The target was the CpXC domain-containing protein from Bacteroidia.

Target sequence: MYSNFICPKCRNALNVDRHVVFIVEKAEGTRGLLLMSAELGDYSIRNNPQIEIEEGERLEFYCPLCQTRLNVHYHPNLVRVLMVDEQDVESQVLFSRIVGQKSTYLIRDGKVEPFGFESSAYLDALM

Starting binder: SEAEELFDKVEEFIKSGNLDDFIEGIASLLNYLRDYGKKDKKKKKEIRRRIRKLIKKFQQERKKQ

The two are predicted to dock like this:
Amino acid sequence: MYSNFICPKCRNALNVDRHVVFIVEKAEGTRGLLLMSAELGDYSIRNNPQIEIEEGERLEFYCPLCQTRLNVHYHPNLVRVLMVDEQDVESQVLFSRIVGQKSTYLIRDGKVEPFGFESSAYLDALM
Amino acid sequence: SEAEELFDKVEEFIKSGNLDDFIEGIASLLNYLRDYGKKDKKKKKEIRRRIRKLIKKFQQERKKQ
Repeated sequence: MYSNFICPKCRNALNVDRHVVFIVEKAEGTRGLLLMSAELGDYSIRNNPQIEIEEGERLEFYCPLCQTRLNVHYHPNLVRVLMVDEQDVESQVLFSRIVGQKSTYLIRDGKVEPFGFESSAYLDALM
Repeated sequence: SEAEELFDKVEEFIKSGNLDDFIEGIASLLNYLRDYGKKDKKKKKEIRRRIRKLIKKFQQERKKQ
């Protein structure tokens, strides 16, 4: 059993199996699908082989259904989605759009729960 | 047309349930859409709508398993 992830604009579910699906775009304009684990703190990814994602690369993230940009206005490197757990409690999930940065933040009831080895990187922006 | 061939392939990948083929097929459509340019906004919007429907269809098919 895993949480459902939802686009903050169109509110469509983003899950395929235990993955969360995004449209991503490289700086040179190449697009693809990126599937991230639906488990917070698990940074495994799956993508089309032609996109050739490199560690340290900054990707643009879009909702695969409504194609809205998922960046937040208060930090250039953070992406935001919504998450609904098994008790129907909605939270915000923010993560880094820099490939290889293990920084995830769960925000619920005004409290921030950090995940990942590099979670100190963006805490100031969220506090 | 080239777009219709890609859509047909993605439909086949949805039926087979092959995740990697689906990902690659959608990526091909996304890049086709980007390269389509500005010459027909109505056609571009329709292609975007069809891509969305394929992704939703795949989500639904995976839930059946």

All structures, and all verdicts on whether an edit helped binding, were computed rather than measured.

## Design 1: R62Q

The binder with R62Q was predicted to bind less avidly than the starting design. Arg62, on helix 3, had rested against the target's Val16 and Asp17 and formed a salt bridge with Asp17. Glutamine kept only the Val16 contact, so the lost charge pairing was the likely cost in this setting.

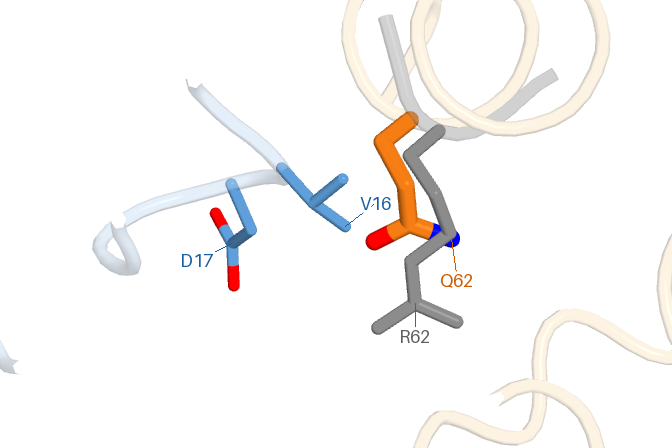
R62Q beside target Val16 and Asp17, with the old side chain in gray, the new one in orange and target residues in blue. Here and below, any dashes link polar atoms that lie close in one sampled model; the text follows the consensus of the predictions, so the two can differ.

## Design 2: D20T, I23L, R48H

Calculations indicated that D20T, I23L and R48H together were neutral toward complex formation. On helix 2, Thr20 exchanged a salt bridge with target Arg46 for contact with Pro49, while Leu23 left target Arg46 and Asn47 and reached Leu33. On helix 3, His48 preserved arginine's hydrogen bond to target Gln67. The starting binder remained the working design.

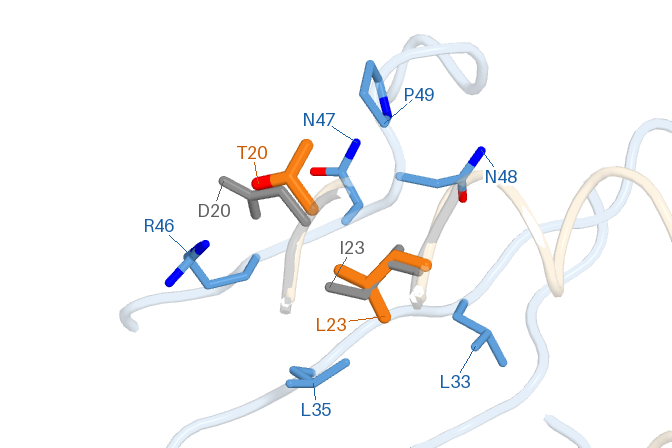
I23L and D20T near target Leu33, Leu35 and Arg46 through Pro49.

## Design 3: R34Q

R34Q left predicted affinity essentially as it was. Like arginine, glutamine at this helix 2 position hydrogen-bonded to the backbone of target Gly29. It also bonded to target Glu25 and lay against Arg31, but the binder's Glu24 and Asn31 lost packing, perhaps offsetting those gains.

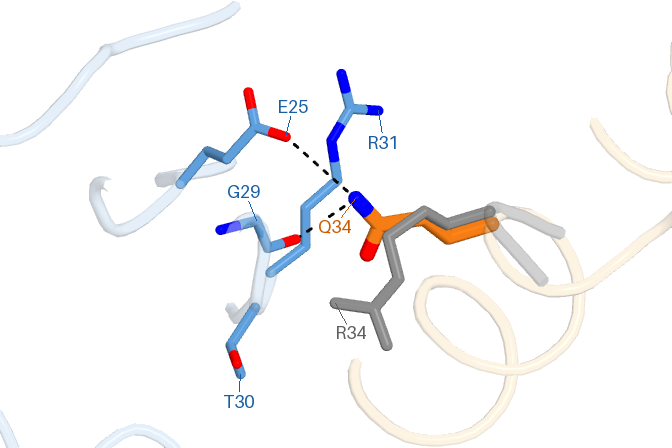
R34Q with target Glu25, Gly29, Thr30 and Arg31.

## Design 4: A27G

Taken on its own, A27G appeared to favor binding in the model, and it entered the working design. Alanine had sat against target Asn48, which glycine only grazed. Removing the methyl group may have let helix 2 settle differently against that loop: binder Glu24 now met target Pro49 and traded its earlier Gln50 contacts for a backbone hydrogen bond, and binder Ser28 also bonded to Gln50. Binder Asn31 lost its bond to the backbone of target Arg31.

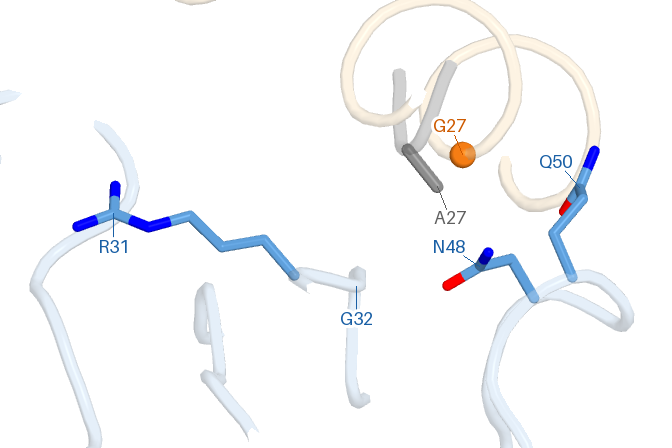
A27G with target Arg31, Gly32, Asn48 and Gln50.

## Design 5: E24M, R52M, Q59T

In this binder, E24M, R52M and Q59T reduced predicted binding. Met24 lost the backbone hydrogen bond with target Gln50, and Met52 spread along target Pro64 through Gln67 without arginine's bond to the Leu65 backbone. Thr59, shorter than glutamine, no longer bonded to the backbone of target Ala13 and Asn15. The added packing apparently could not replace these polar contacts, though no single edit could be blamed.

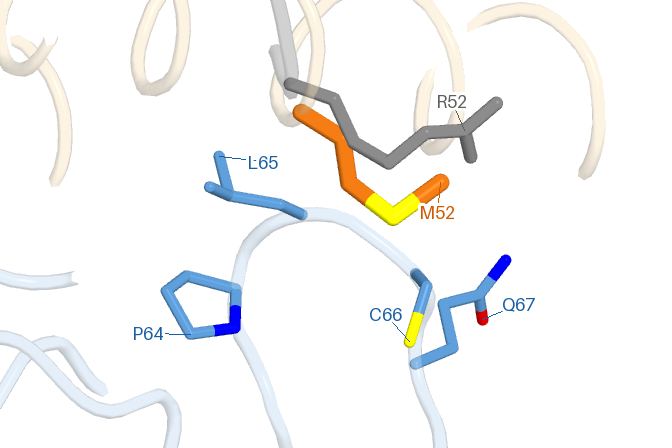
R52M against target Pro64, Leu65, Cys66 and Gln67.

## Design 6: N31Q, R34I, K56E

N31Q, R34I and K56E made for a far worse binder in the calculations. Ile34 lay against target Thr30 and Arg31, but its side chain could not supply arginine's hydrogen bond to Thr30. Gln31 and Glu56 kept only glancing contact with target Gln50 and Leu65, respectively. Loosening on both helices at once may explain the size of the drop.

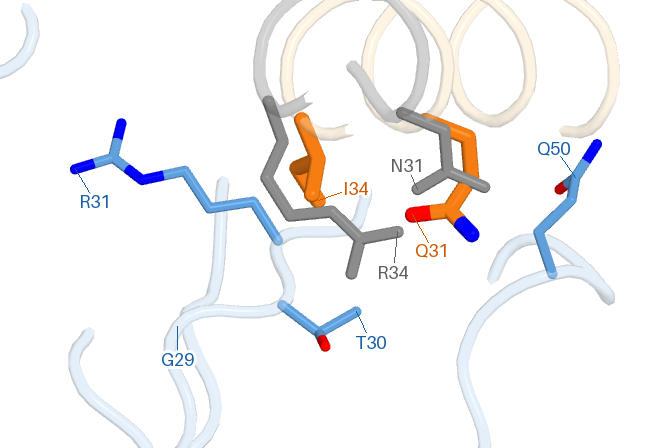
R34I and N31Q near target Gly29, Thr30, Arg31 and Gln50.

## Design 7: I23Y, R34H, Q59T

The binder with I23Y, R34H and Q59T was expected to bind far less avidly than the working design. It could not be placed reliably on the target, so there were no new contacts to interpret. Binder Ile23 had fitted against target Leu35 and Arg46 through Asn48; tyrosine might have been too bulky there, but that remained conjecture.

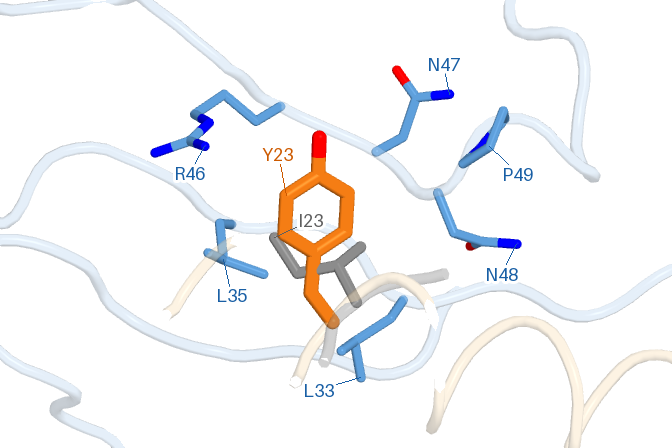
I23Y with target Leu33, Leu35 and Arg46 through Pro49.

## Design 8: F22L

Calculations indicated that F22L disfavored complex formation. Phe22, on helix 2, had only brushed target Leu33, and the smaller leucine made no lasting contact with the target. Binder Arg52 also slipped off target Gln67, although hydrogen bonds formed elsewhere. The result suggested that a large ring here mattered more than its faint contact implied.

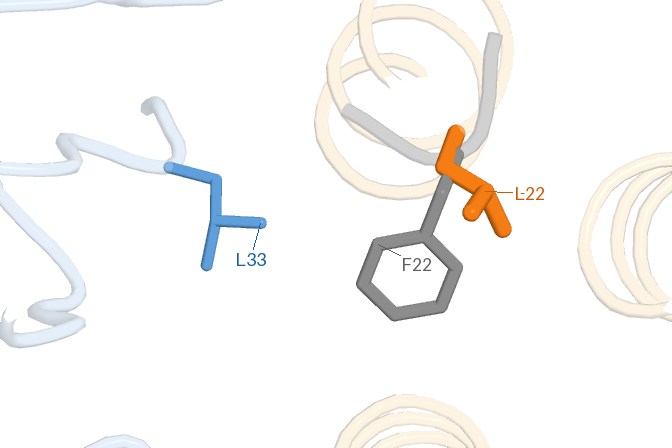
F22L beside target Leu33.

## Design 9: D20M, R34Q, R48K

With D20M, R34Q and R48K, computed affinity stayed about level. Met20 gave up the salt bridge to target Arg46, Gln34 the hydrogen bond to target Thr30, and Lys48 the bond to target Gln67. Each new side chain merely skimmed the surface, suggesting that these particular polar contacts were dispensable.

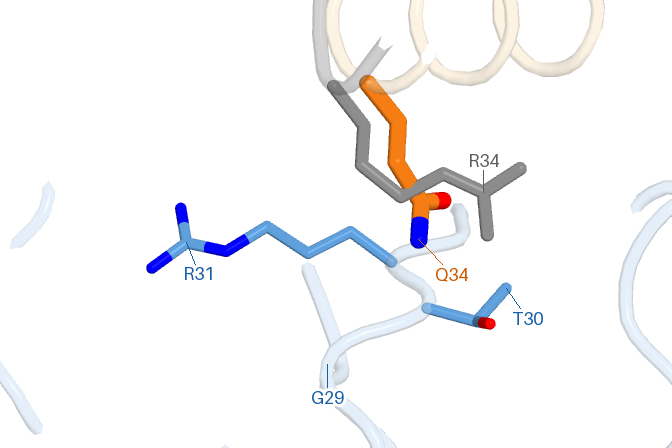
R34Q near target Gly29, Thr30 and Arg31.

## Design 10: F22W, E24A, R34Q

Taken together, F22W, E24A and R34Q appeared to favor modelled binding, and all were carried forward. Trp22 settled onto target Leu33, which phenylalanine had scarcely reached. Ala24 kept glutamate's contacts with target Pro49 and Gln50, and Gln34 bonded to the backbone of target Gly29 and Arg31 instead of to Thr30. A benefit from the larger ring would fit the F22L result, but F22W was never tested alone.

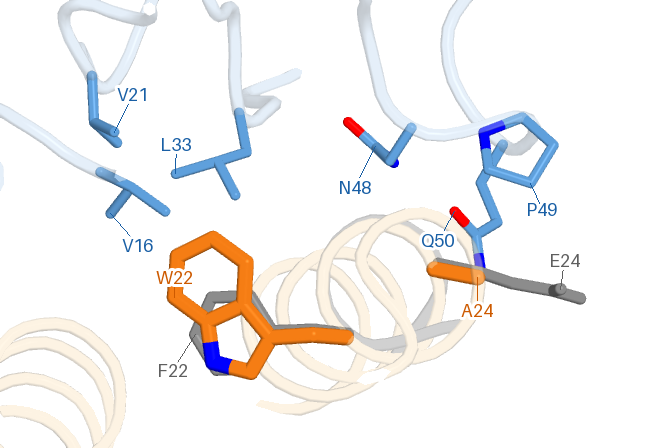
E24A and F22W with target Val16, Val21, Leu33, Pro49 and Gln50.

## Design 11: I26V, F58P, Q59R

In this binder, I26V, F58P and Q59R sharply reduced predicted binding. Val26 still touched target Leu33, but Pro58 lost phenylalanine's contact with target Val16 and, lacking a backbone amide hydrogen, probably disturbed helix 3. Arg59 paired with target Asp17 at the expense of glutamine's bonds to the backbone of target Ala13 and Asn15.

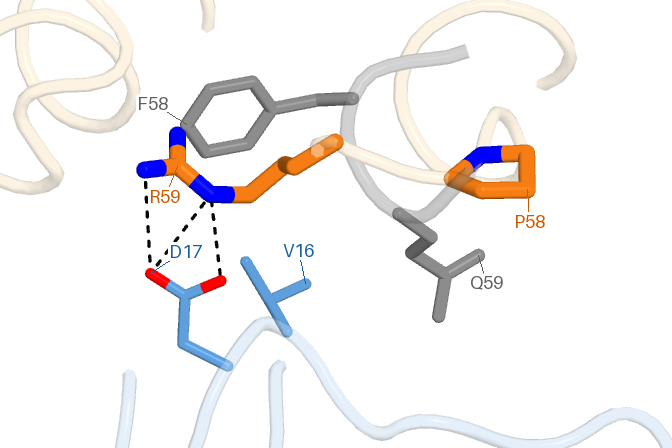
Q59R and F58P near target Val16 and Asp17, with the old binder laid onto the new pose.

## Design 12: L30I

L30I made for a binder of much the same predicted strength as the working design. Isoleucine at this helix 2 position retained leucine's contacts with target Gly32 and Leu33 and added Arg31. The strand seemed to accept either aliphatic shape, and the edit was set aside.

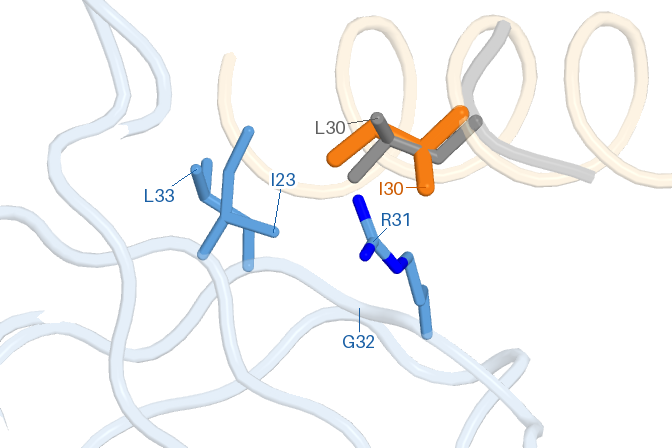
L30I with target Ile23, Arg31, Gly32 and Leu33.

## Design 13: L30F, R48Q, F58Q

The binder with L30F, R48Q and F58Q was predicted to bind less avidly than the working design. Phe30 extended to target Ile23 and Arg31, Gln48 stayed at the fringe of target Gln67, and Gln58 still met target Val16. The contacts did not explain the decline, although a polar amide may cover valine less favorably than a phenyl ring does.

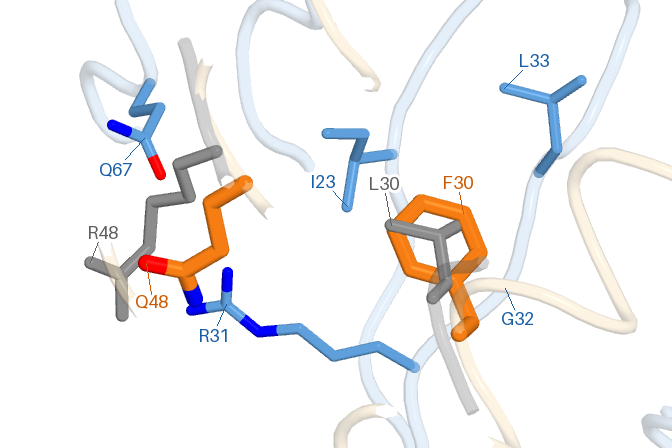
L30F and R48Q near target Ile23, Arg31 through Leu33, and Gln67.

## Design 14: I26V, L30F, Q34E

Calculations indicated that I26V, L30F and Q34E disfavored complex formation. Val26 stayed on target Leu33, while Phe30 gained target Ile23 and left Gly32. Glu34 formed a salt bridge with target Arg31 but lost glutamine's bonds to the target backbone, possibly because a carboxylate cannot donate hydrogen bonds. Binder Ala24 and Arg52 also lost backbone bonds, so the cost may have been spread out.

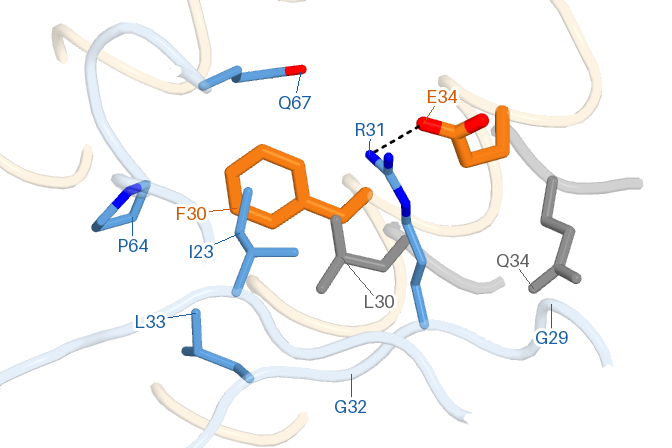
L30F and Q34E with target Ile23, Gly29 and Arg31 through Leu33.

## Design 15: I23Q

I23Q left modelled affinity about where it stood. Glutamine gave up isoleucine's contact with target Leu35, stayed against Asn48, and hydrogen-bonded to the backbone of target Leu33 and Arg46. Satisfying the amide in this way plausibly made up for the lost hydrophobic contact. The working design kept isoleucine.

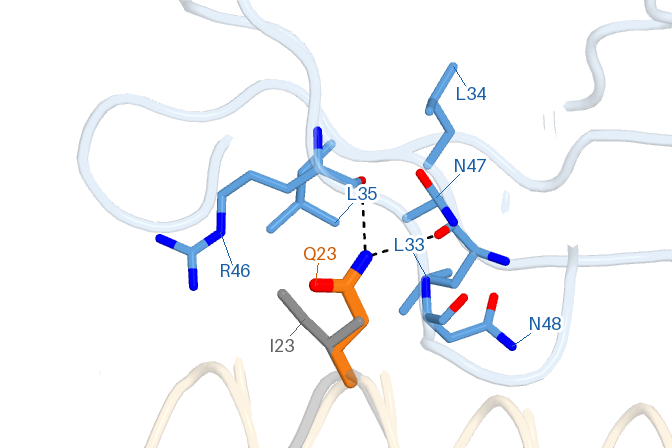
I23Q between target Leu33 through Leu35 and Arg46 through Asn48.

## Design 16: L6V, S28K, R62Q

As a set, L6V, S28K and R62Q appeared binding-neutral in the predictions. Position 6, on helix 1, had no stable target contact before or after. Lys28 lost serine's hydrogen bond to target Gln50, and Gln62 lost the salt bridge to target Asp17 while still touching it. Binder Leu30 gained contact with target Ile23, but why R62Q was tolerated here and not in Design 1 remained unclear.

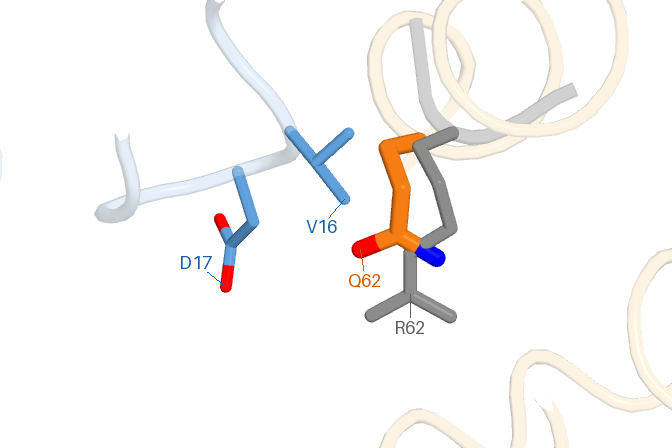
R62Q beside target Val16 and Asp17.

## Design 17: L30I, L33A, R48Y

In this binder, L30I, L33A and R48Y boosted predicted binding, and all were kept. Where arginine had hardly reached target Gln67, Tyr48 lay against target Ile23 and Gln67 and hydrogen-bonded to Arg31. Ile30 added contacts with target Ile23 and Arg31, while the binder's own position 33 stayed off the interface. Since L30I alone had been neutral, tyrosine was a plausible contributor, but its effect could not be separated from that of its companions.

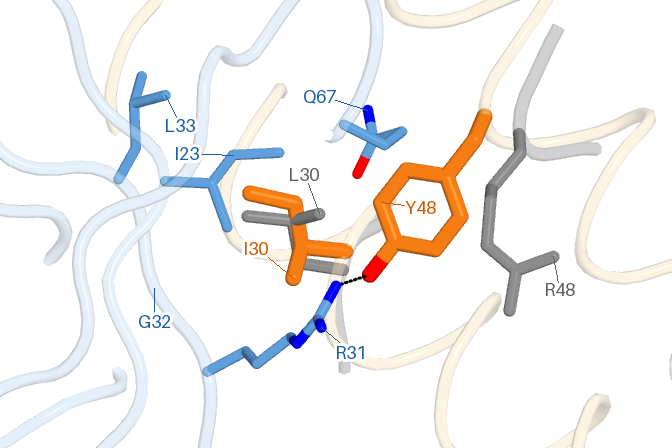
L30I and R48Y with target Ile23, Arg31 through Leu33, and Gln67.

## What the predictions favored

Design 17 was the best overall, with a confidently modelled interface and far better predicted binding than the start. It carried F22W, E24A, A27G, L30I, L33A, R34Q and R48Y.

Final binder: SEAEELFDKVEEFIKSGNLDDWIAGIGSLINYAQDYGKKDKKKKKEIYRRIRKLIKKFQQERKKQ

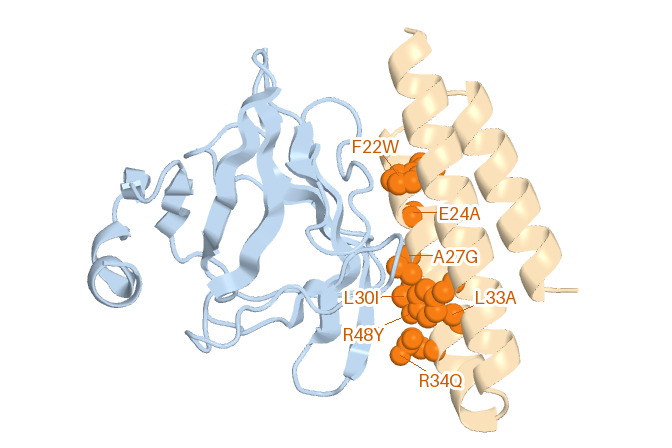
The final complex, with the target in pale blue, the binder in pale orange and side chains that differ from the start as orange spheres.

On helix 2, the predictions favored hydrophobic cover for the target strand from Arg31 to Leu35: a large aromatic at binder position 22, isoleucine at 26, and leucine or isoleucine at 30. Position 23 accepted isoleucine or a hydrogen-bonding glutamine. Small residues, Gly27 in particular and also Ala24, suited the target's Asn48 to Gln50 loop, and either glutamine or arginine served at binder position 34.

On helix 3, they favored a design with Tyr48 spanning target Ile23 and Gln67, Arg52 and Ile55 on target Leu65, Phe58 on target Val16, and Gln59 bonded to the backbone of target Ala13 and Asn15. Arg62 opposite target Asp17 was the safer choice, though its value depended on context.

They argued against shrinking binder position 22 to leucine. With less certainty, because the edits came in groups, they also disfavored tyrosine at 23, valine at 26, phenylalanine at 30, isoleucine or glutamate at 34, proline or glutamine at 58, and threonine or arginine at 59.